Researcher: The target is a Roadblock/LC7 domain-containing protein from an unclassified Actinomycetota, perhaps only one domain of it. The binder is an 86-residue minibinder.
Target sequence: MNRRPVIVAIEEDADGDDVRVTITLDWEGRRHYGTAVGSAERSHRPRVAAEAALEAVERVGGNLQAELMAVATAEIGEARVALAQVRLGEDGEVLVGTALLADADPSLAAVRAVMAALNRRLGRVL
Starting binder sequence: MKKLREKMSKEDIIDLLAYIQFQMKRIEESGDKYSSPPKISYEDLKLIYKQVLKNYEKGTNIVEVEGIDEENLKNFEKMVDQVLNQ

Computed backbone of the complex, before any changes:
Amino acid sequence: MNRRPVIVAIEEDADGDDVRVTITLDWEGRRHYGTAVGSAERSHRPRVAAEAALEAVERVGGNLQAELMAVATAEIGEARVALAQVRLGEDGEVLVGTALLADADPSLAAVRAVMAALNRRLGRVL
Amino acid sequence: MKKLREKMSKEDIIDLLAYIQFQMKRIEESGDKYSSPPKISYEDLKLIYKQVLKNYEKGTNIVEVEGIDEENLKNFEKMVDQVLNQ
Repeated sequence: MNRRPVIVAIEEDADGDDVRVTITLDWEGRRHYGTAVGSAERSHRPRVAAEAALEAVERVGGNLQAELMAVATAEIGEARVALAQVRLGEDGEVLVGTALLADADPSLAAVRAVMAALNRRLGRVL
Repeated sequence: MKKLREKMSKEDIIDLLAYIQFQMKRIEESGDKYSSPPKISYEDLKLIYKQVLKNYEKGTNIVEVEGIDEENLKNFEKMVDQVLNQ
């Protein structure tokens, strides 16, 4: 049994200075979609992907009232780490998620970081 | 010297270091005085980062620090839980 949503697709459509990112999650045999639009600049694309992932996760878990506070990359020695900071609910609880950039796809790592931040709370809601 | 965690994986220490580095950069760029809650001063974050990084580079699996204000140390313990126990 899949206790966590699974990333099925990340789709990026650039149109001039903007990019639309669509994240598809599979949860219990159903597809859930999140989308966001933002700057197409390379440095901003991971943030847009993370916003889309947050919306997709909210579709899975219902009204989480989640806000993406930050997406960043850190380098620790030879390791590169994507991190996401998410504020959850009206009580303002701040969650942190991380993912290694094992390949060179920062958008995927940002999406994984968002999902990691929310993972234990999805288990509780779902 | 306060020993906060023992027998951590390298990946957990990397995650902790990454978050501390993020907070230091955020403070530097924004003009804030403190990390996002739990609040830790920039000066103590810098000391913490340096000490945790040194142990990581030596290959020890311990998070331990000294010379940190007691209130900031308590907040760092919460930050460690925030990063690692969620």
How does the starting design sit?

Modeller: Nobody has measured binding here; the poses and the effects alike come out of a structure prediction model. In the starting pose, the binder's helix 1 lies along the target's strands. Its Ile14 and Leu17 pack on target Ile76, Ile14 also on Ala79, Ala18 on Val81, and Phe22 on Ala70, Ala72 and Leu83. Tyr19 packs on Leu83 and Val96 and hydrogen-bonds to Gln85. Polar contacts surround this: Asp15 with Thr98, Gln21 with the backbone of Glu75, and Ser36 with Gln85. At the far end, Gln82 in helix 3 meets Val94 and Val96, while the closing loop, Asn85 and Gln86, reaches Arg120. This design is the first reference.

Researcher: Take Tyr19→Phe + Asn85→Leu first. What is at stake?

Modeller: Tyr19 is the helix 1 residue bonded to Gln85; Asn85, in the last loop, bonds to Arg120 through its backbone. Predicted binding is far weaker, so the reference stays. The model settles on no placement for this variant, so its new contacts can't be read. Phenylalanine lacks tyrosine's hydroxyl, so a lost bond to Gln85 may contribute.

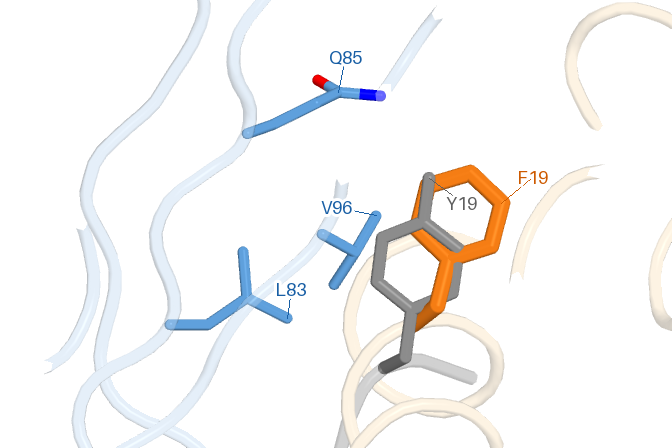
Tyr19→Phe with the old side chain in gray, the new one in orange, and target Leu83, Gln85 and Val96 in blue. Dashes in these pictures mark polar contacts in a single prediction; only those that persist from model to model count as bonds in the text.

Researcher: And Ala18→Ile + Asn85→Tyr?

Modeller: Ala18, in the middle of helix 1, packs on Val81, and Asn85 has the backbone bond to Arg120. This pair is predicted to bind far worse, and the reference is unchanged. Again there is no trustworthy pose. Isoleucine is much larger than alanine, so crowding against the strands is a plausible cause, though Tyr85 could share the blame.

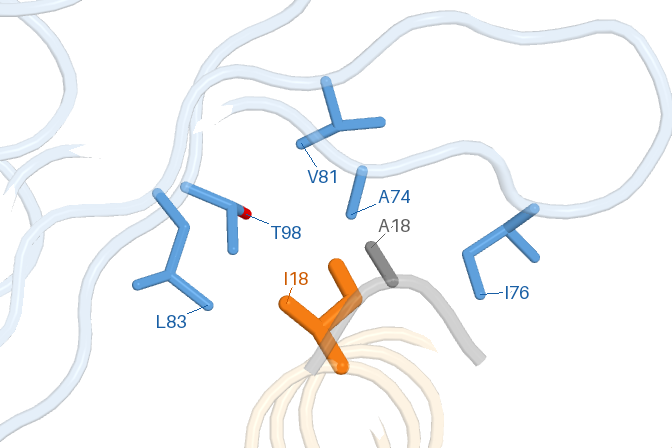
Ala18→Ile beside target Ala74, Ile76, Val81, Leu83 and Thr98.

Researcher: The next trial is Ala18→Tyr + Gln86→Ala. What does each residue do beforehand?

Modeller: Ala18 rests on Val81. Gln86, in the last loop, uses its side chain to bond to the backbone of Val96 and its own backbone to bond to Arg120. The result is a large predicted loss, and neither replacement is kept. The model can't place the complex reliably. Tyrosine's bulk at 18 may be hard to fit, but alanine at 86 also gives up a side-chain bond, and the trial can't separate the two.

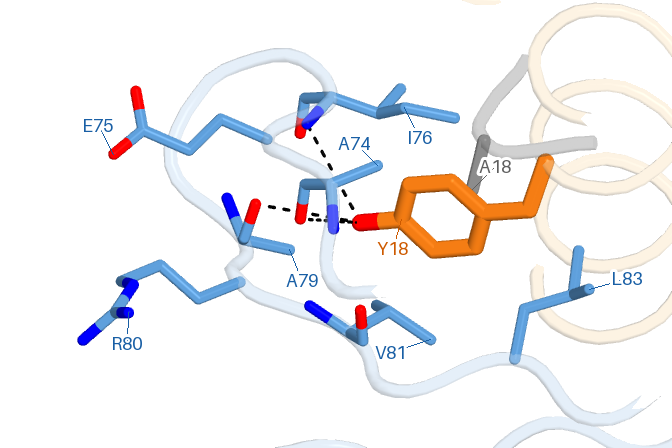
Ala18→Tyr with target Ala74, Glu75, Ile76, Ala79, Arg80, Val81 and Leu83.

Researcher: What about Asp15→Gly + Leu53→Met?

Modeller: Asp15, in helix 1, packs on Thr98 and hydrogen-bonds to it; Leu53, in helix 2, has no steady contact with the target. Predicted binding is stronger, and both replacements enter the reference. Gly15 only grazes Thr98, and Met53 brushes Ile76. Elsewhere Ile14 now packs on Val81, Val83 packs on Val96, and Gln82 pairs backbone to backbone with Val96, giving up its side-chain bond to Val94's backbone and its packing on Val96. Ser36 loses Gln85. Removing a charge beside a largely nonpolar surface may help, but the gain belongs to the pair.

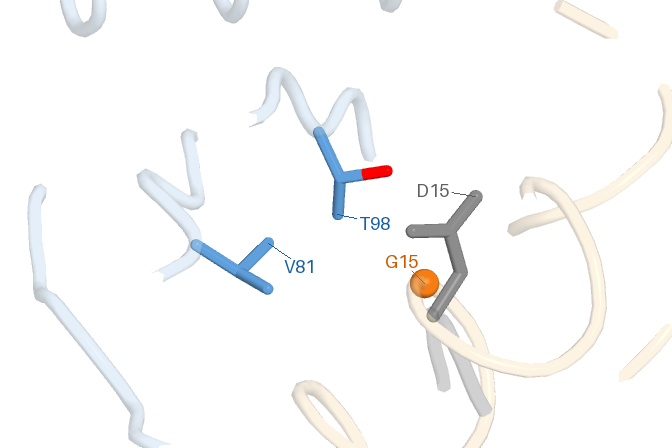
Asp15→Gly with target Val81 and Thr98.

Researcher: From that reference, Ile14→Leu + Pro37→Val.

Modeller: In the reference, Ile14 in helix 1 packs on Val81 and Leu100, while Pro37, in the loop after that helix, touches nothing steadily. The new pair is predicted to bind better and becomes the reference. Leu14 reaches Ile76, Ala79, Val81 and Leu100, and Val37 packs on Val94. Gln21 also gains Ala74 and Ile76, and Tyr49 gains Ile76. Leucine is as large as isoleucine but branches differently, which may let it reach more of this nonpolar patch.

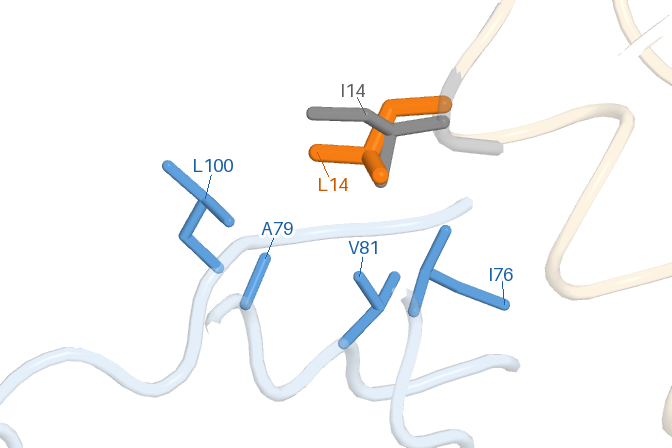
Ile14→Leu with target Ile76, Ala79, Val81 and Leu100.

Researcher: Now Phe22→Leu + Met53→Arg. Where do those sit?

Modeller: Phe22, in helix 1, packs on Ala70, Ala72, Leu83 and Gln85; Met53, in helix 2, packs on Ile76. Predicted binding is weaker, and the reference holds. Leu22 barely reaches the residues that phenylalanine covered, Arg53 still lies on Ile76, and Gln21 loses Ala74. Leucine has no aromatic ring to spread over the patch, a likely part of the loss, although the arginine's share is unknown.

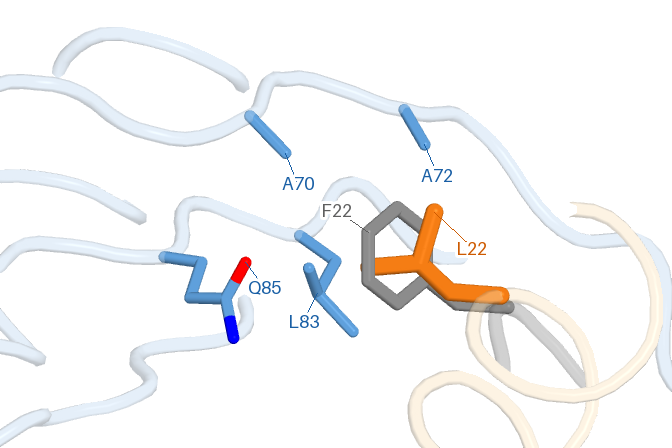
Phe22→Leu with target Ala70, Ala72, Leu83 and Gln85.

Researcher: What follows from Tyr19→Ile + Gln21→Tyr + Phe22→Thr, all in helix 1?

Modeller: Tyr19 packs on Leu83 and Val96 and bonds to Gln85. Gln21 packs on Ala74 and Ile76, and its side chain bonds to the backbone of Glu75. Phe22 covers Ala70, Ala72, Leu83 and Gln85. Together the three are predicted to bind far worse, so none is carried forward. Ile19 and Tyr21 keep their packing but lose their hydrogen bonds; Thr22 makes only faint contact with Ala72, Ala74 and Leu83. Val83 also leaves Val96. Threonine is probably too small to replace phenylalanine, but the blame can't be divided.

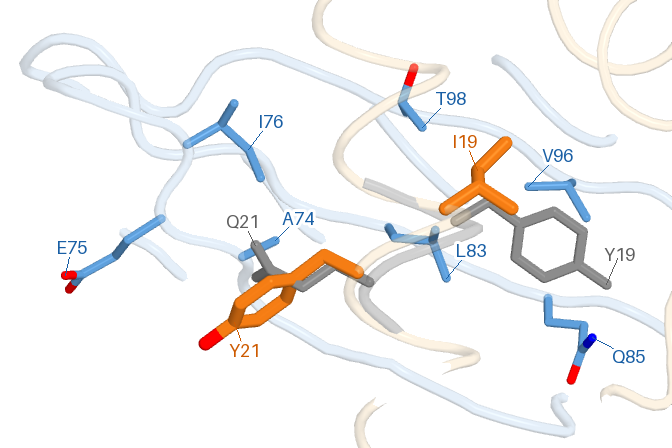
Tyr19→Ile and Gln21→Tyr with target Ala74, Glu75, Ile76, Leu83, Gln85, Val96 and Thr98.

Researcher: And Leu17→Ala + Gln86→Asn?

Modeller: Leu17, in helix 1, packs on Ile76. Gln86, in the last loop, has no steady contact in the current reference. Predicted binding is essentially unchanged, and the reference stays as it is. Ala17 still packs on Ile76. Asn86 packs on Val96, Ala116 and Ala117, bonds through its side chain to Val96's backbone, and bonds through its own backbone to Arg120; Asn85, however, no longer packs on Arg120. The contacts don't show why so much new contact brings no gain.

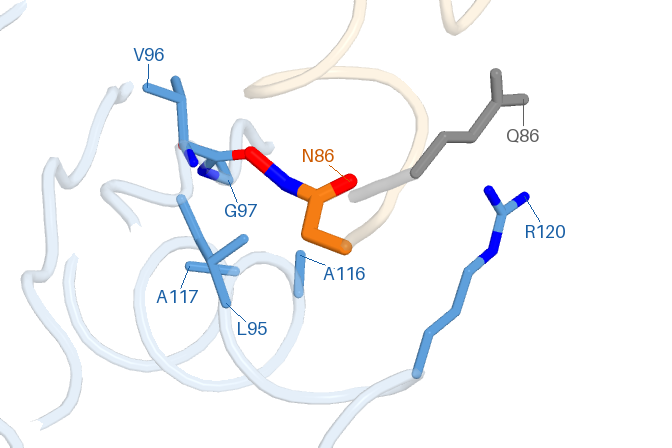
Gln86→Asn, the old binder laid onto the new pose, with target Leu95, Val96, Gly97, Ala116, Ala117 and Arg120.

Researcher: Then Leu17→Phe + Ala18→Ile, neighbours in helix 1.

Modeller: Leu17 packs on Ile76 and Ala18 on Val81. This variant is predicted to bind far worse, leaving the reference in place. Phe17 stays on Ile76, and Ile18 touches Ala74, Ile76, Val81 and Leu83, more than alanine does. Meanwhile Leu14 loses Ala79, and Gln21 loses both Ala74 and its bond to Glu75's backbone. The added bulk may push neighbouring residues off their contacts.

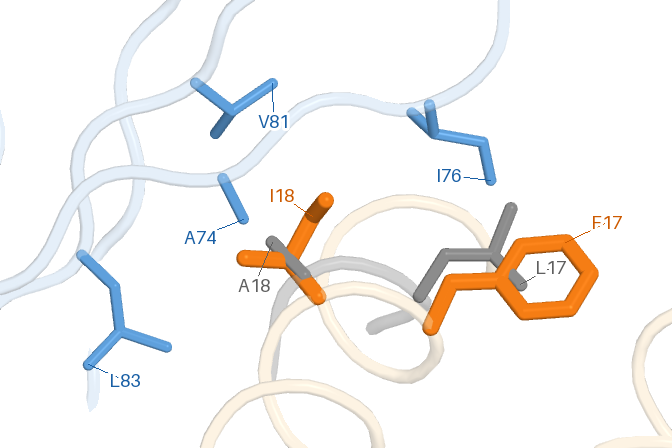
Ala18→Ile and Leu17→Phe with target Ala74, Ile76, Val81 and Leu83.

Researcher: How does Ala18→Phe + Gln21→Ile + Gln82→Arg compare?

Modeller: Ala18 sits on Val81; Gln21 packs on Ala74 and Ile76 and bonds to Glu75's backbone; Gln82, in helix 3, packs on Val94 and pairs backbone to backbone with Val96. Predicted binding drops sharply, and the reference remains. No dependable pose emerges, so the contacts can't say which replacement matters most. Phenylalanine's size at 18 is one candidate.

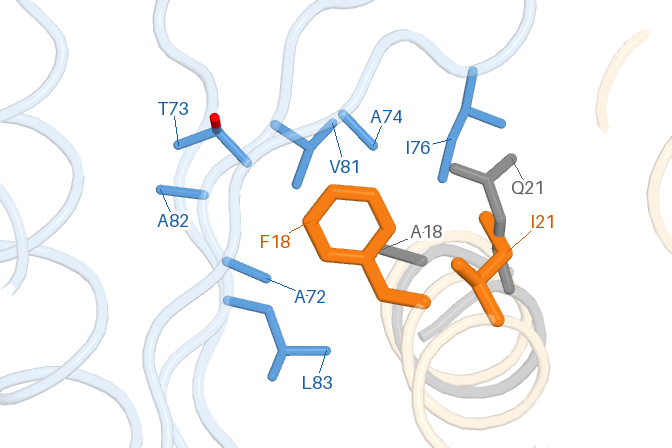
Ala18→Phe and Gln21→Ile with target Ala72, Thr73, Ala74, Ile76, Val81, Ala82 and Leu83.

Researcher: Next, Leu14→Met + Ala18→Ile + Tyr19→Leu.

Modeller: Leu14 covers Ile76, Ala79, Val81 and Leu100, Ala18 touches Val81, and Tyr19 packs on Leu83 and Val96 while bonding to Gln85. The trio is predicted to bind far worse and is dropped. Met14 keeps only Ile76 and Val81. Ile18 again touches Ala74, Ile76, Val81 and Leu83, and Leu19 keeps its packing without the bond. Val37 gains Met69, and Gln82 gains Gln85 and Val96, but Gln21 leaves Ala74 and Ile76, and Phe22 leaves Leu83. Leucine can't make tyrosine's side-chain hydrogen bond, one likely cost among several.

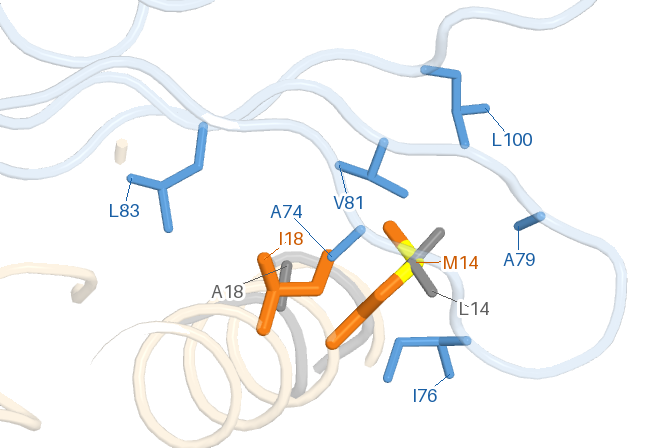
Ala18→Ile and Leu14→Met with target Ala74, Ile76, Ala79, Val81, Leu83 and Leu100.

Researcher: A smaller change at 18: Ala18→Ser + Tyr19→Phe + Met53→Leu?

Modeller: The old residues are Ala18 on Val81, Tyr19 on Leu83, Val96 and Gln85, and Met53 on Ile76. Predicted binding is weaker, so the reference stands. Ser18 still packs on Val81. Phe19 packs on Gln85 and Val96 but loses Leu83 and the hydrogen bond; Leu53 barely meets Ile76, where Tyr56 now packs. The missing hydroxyl at 19 probably matters, though no replacement is isolated.

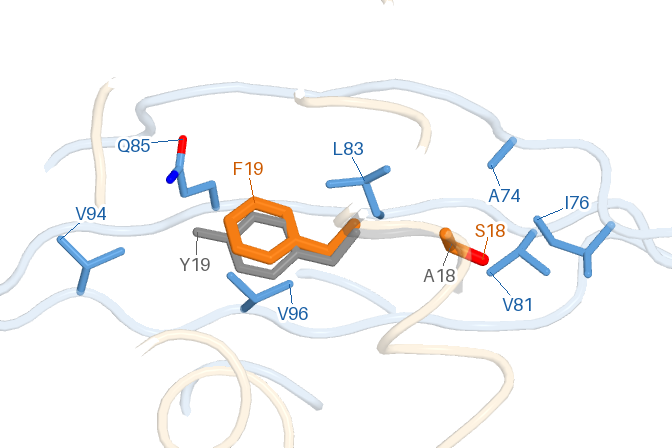
Tyr19→Phe and Ala18→Ser with target Ala74, Ile76, Val81, Leu83, Gln85, Val94 and Val96.

Researcher: And Tyr19→Phe + Gln82→Ile + Asn85→Lys?

Modeller: Besides Tyr19's contacts, this touches Gln82, which packs on Val94 and pairs with Val96's backbone, and Asn85, which packs on Leu95 and Arg120. The variant is predicted to bind worse, and the reference is kept. Phe19 holds Leu83 and Val96 without the bond to Gln85. Ile82 packs on Val96 but loses the backbone pairing, and Lys85 only bonds to Arg120 through its backbone. Gln21 loses Ile76, Val83 loses Val96, and Leu84 loses its backbone bond to Arg120. Lysine and arginine are both positively charged, so repulsion may add to the loss.

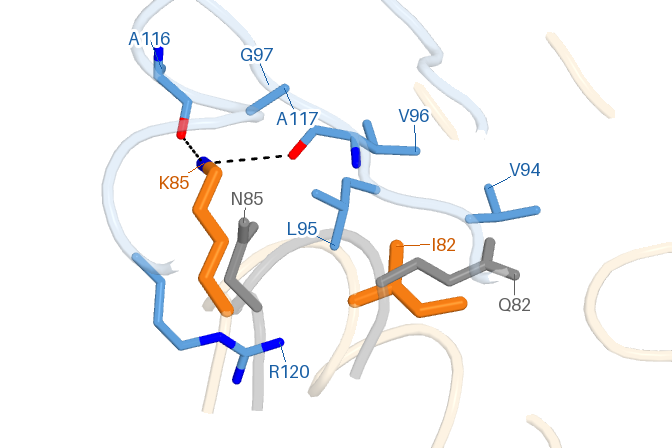
Asn85→Lys and Gln82→Ile with target Val94, Leu95, Val96, Gly97, Ala116, Ala117 and Arg120.

Researcher: What about Ser41→Pro + Glu77→Gln + Val83→Ile?

Modeller: Ser41, in a loop, and Glu77, in helix 3, have no steady target contact. Val83, also in helix 3, packs on Val96. Predicted binding is stronger, and all three join the reference. Pro41 and Gln77 still touch nothing steadily, Ile83 stays on Val96, and Met53 loses Ile76. These contacts don't explain the gain. Isoleucine is slightly larger than valine and may fill space better, but that is only a guess.

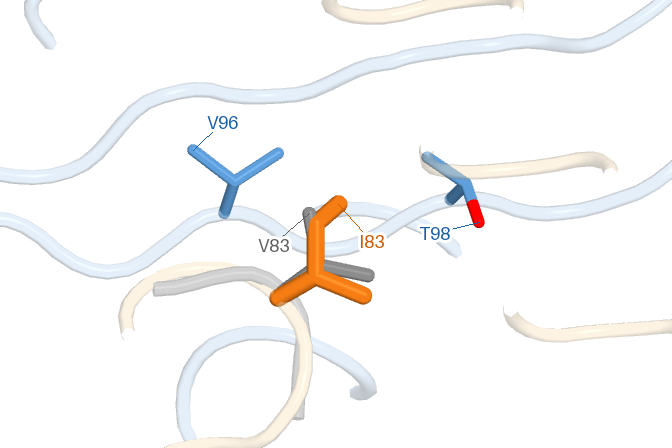
Val83→Ile with target Val96 and Thr98.

Researcher: Against this reference, Leu14→Phe + Gly15→Met.

Modeller: Leu14 packs on Ile76, Ala79, Val81 and Leu100; Gly15 barely meets Thr98. Predicted binding is far weaker, and the reference doesn't change. The model finds no pose worth reading. Both newcomers are larger than what they replace, so crowding is a reasonable suspicion.

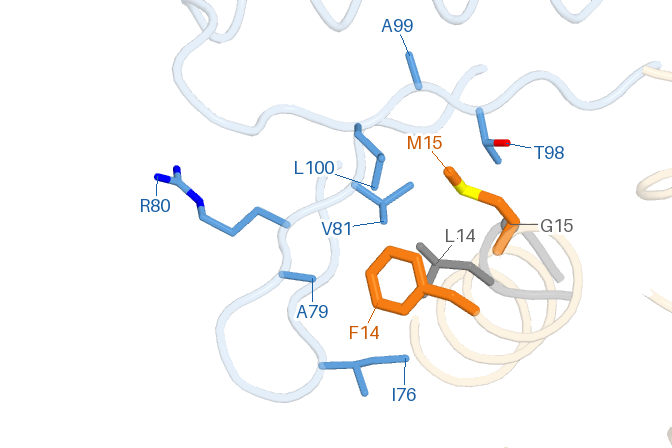
Leu14→Phe and Gly15→Met with target Ile76, Ala79, Arg80, Val81, Thr98, Ala99 and Leu100.

Researcher: Then Leu14→Gln + Tyr49→Phe?

Modeller: Leu14 has the same nonpolar contacts, and Tyr49, in helix 2, packs on Ile76. The pair is predicted to bind worse, so the reference remains. Gln14 keeps only Val81, while Phe49 stays on Ile76. Met53 and Tyr56 also pack there, and Gln21 loses Ala74. A polar side chain probably suits this nonpolar patch poorly.

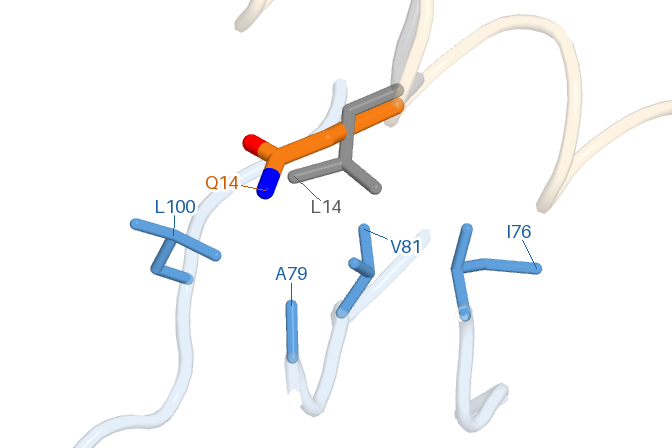
Leu14→Gln with target Ile76, Ala79, Val81 and Leu100.

Researcher: And Leu14→Val + Gln82→Arg?

Modeller: Leu14 spans its nonpolar patch, and Gln82 packs on Val94 and pairs with Val96's backbone. Predicted binding is weaker, and neither is adopted. Val14 keeps Ile76 and Val81 but not Ala79 or Leu100. Arg82's side chain bonds to Val94's backbone, and the pairing with Val96 is gone. Glu11 gains Leu100, and Gln86 gains Gly97 and Thr98's backbone; Gln21 loses Ala74, Tyr49 loses Ile76, and Ile83 loses Val96. Valine is shorter than leucine, which may explain its reduced reach.

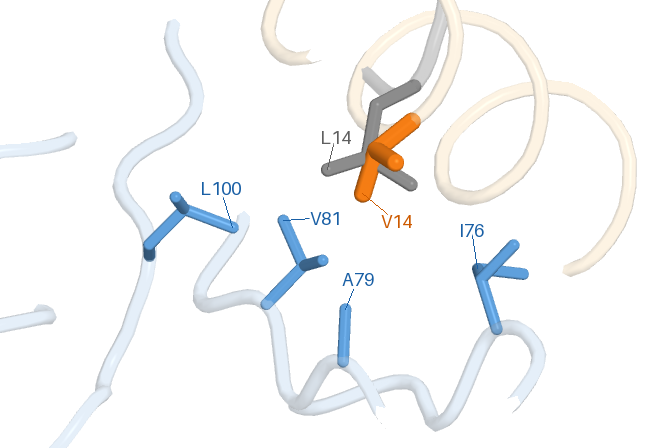
Leu14→Val with target Ile76, Ala79, Val81 and Leu100.

Researcher: So which design stands at the end?

Modeller: The one carrying Ile14→Leu, Asp15→Gly, Pro37→Val, Ser41→Pro, Leu53→Met, Glu77→Gln and Val83→Ile. It is predicted to bind far better than the starting design, with a confidently modelled interface.
Final binder sequence: MKKLREKMSKEDILGLLAYIQFQMKRIEESGDKYSSVPKIPYEDLKLIYKQVMKNYEKGTNIVEVEGIDEENLKNFQKMVDQILNQ

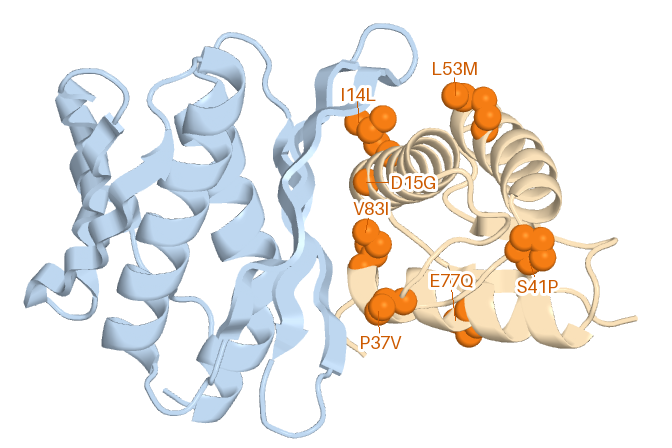
The whole final complex, target in pale blue and binder in pale orange, with the side chains that differ from the start as orange spheres.

Researcher: What does this target want from a binder?

Modeller: The predictions favor a helix with a nonpolar face laid on the strands. Position 14 does best with leucine, reaching Ile76, Ala79, Val81 and Leu100; methionine, phenylalanine, glutamine and valine all appear in weaker variants. Position 18 favors small alanine on Val81. Every large residue there comes with a large loss, even when it adds contacts, and serine also appears in a weaker variant. Position 22 favors phenylalanine over leucine or threonine.

Researcher: And the polar positions?

Modeller: Tyrosine at 19 is favored for combining packing on Leu83 and Val96 with a bond to Gln85; phenylalanine, isoleucine and leucine all accompany losses. Glutamine at 21 is favored for its bond to Glu75's backbone. At the far end, Gln82 and Asn85 look worth keeping, as every replacement tried there sits in a weaker variant. Position 17 seems more forgiving, since alanine came with no real change. Glycine at 15 and valine at 37 belong to improved pairs.

Researcher: What is best avoided?

Modeller: Bulk at 18, a polar side chain at 14, and the loss of tyrosine's hydroxyl at 19. Contact alone is also a poor guide, as Ile18 and Asn86 show. Nearly all of this comes from replacements made together, so each lesson is a leaning to test singly, not a settled rule.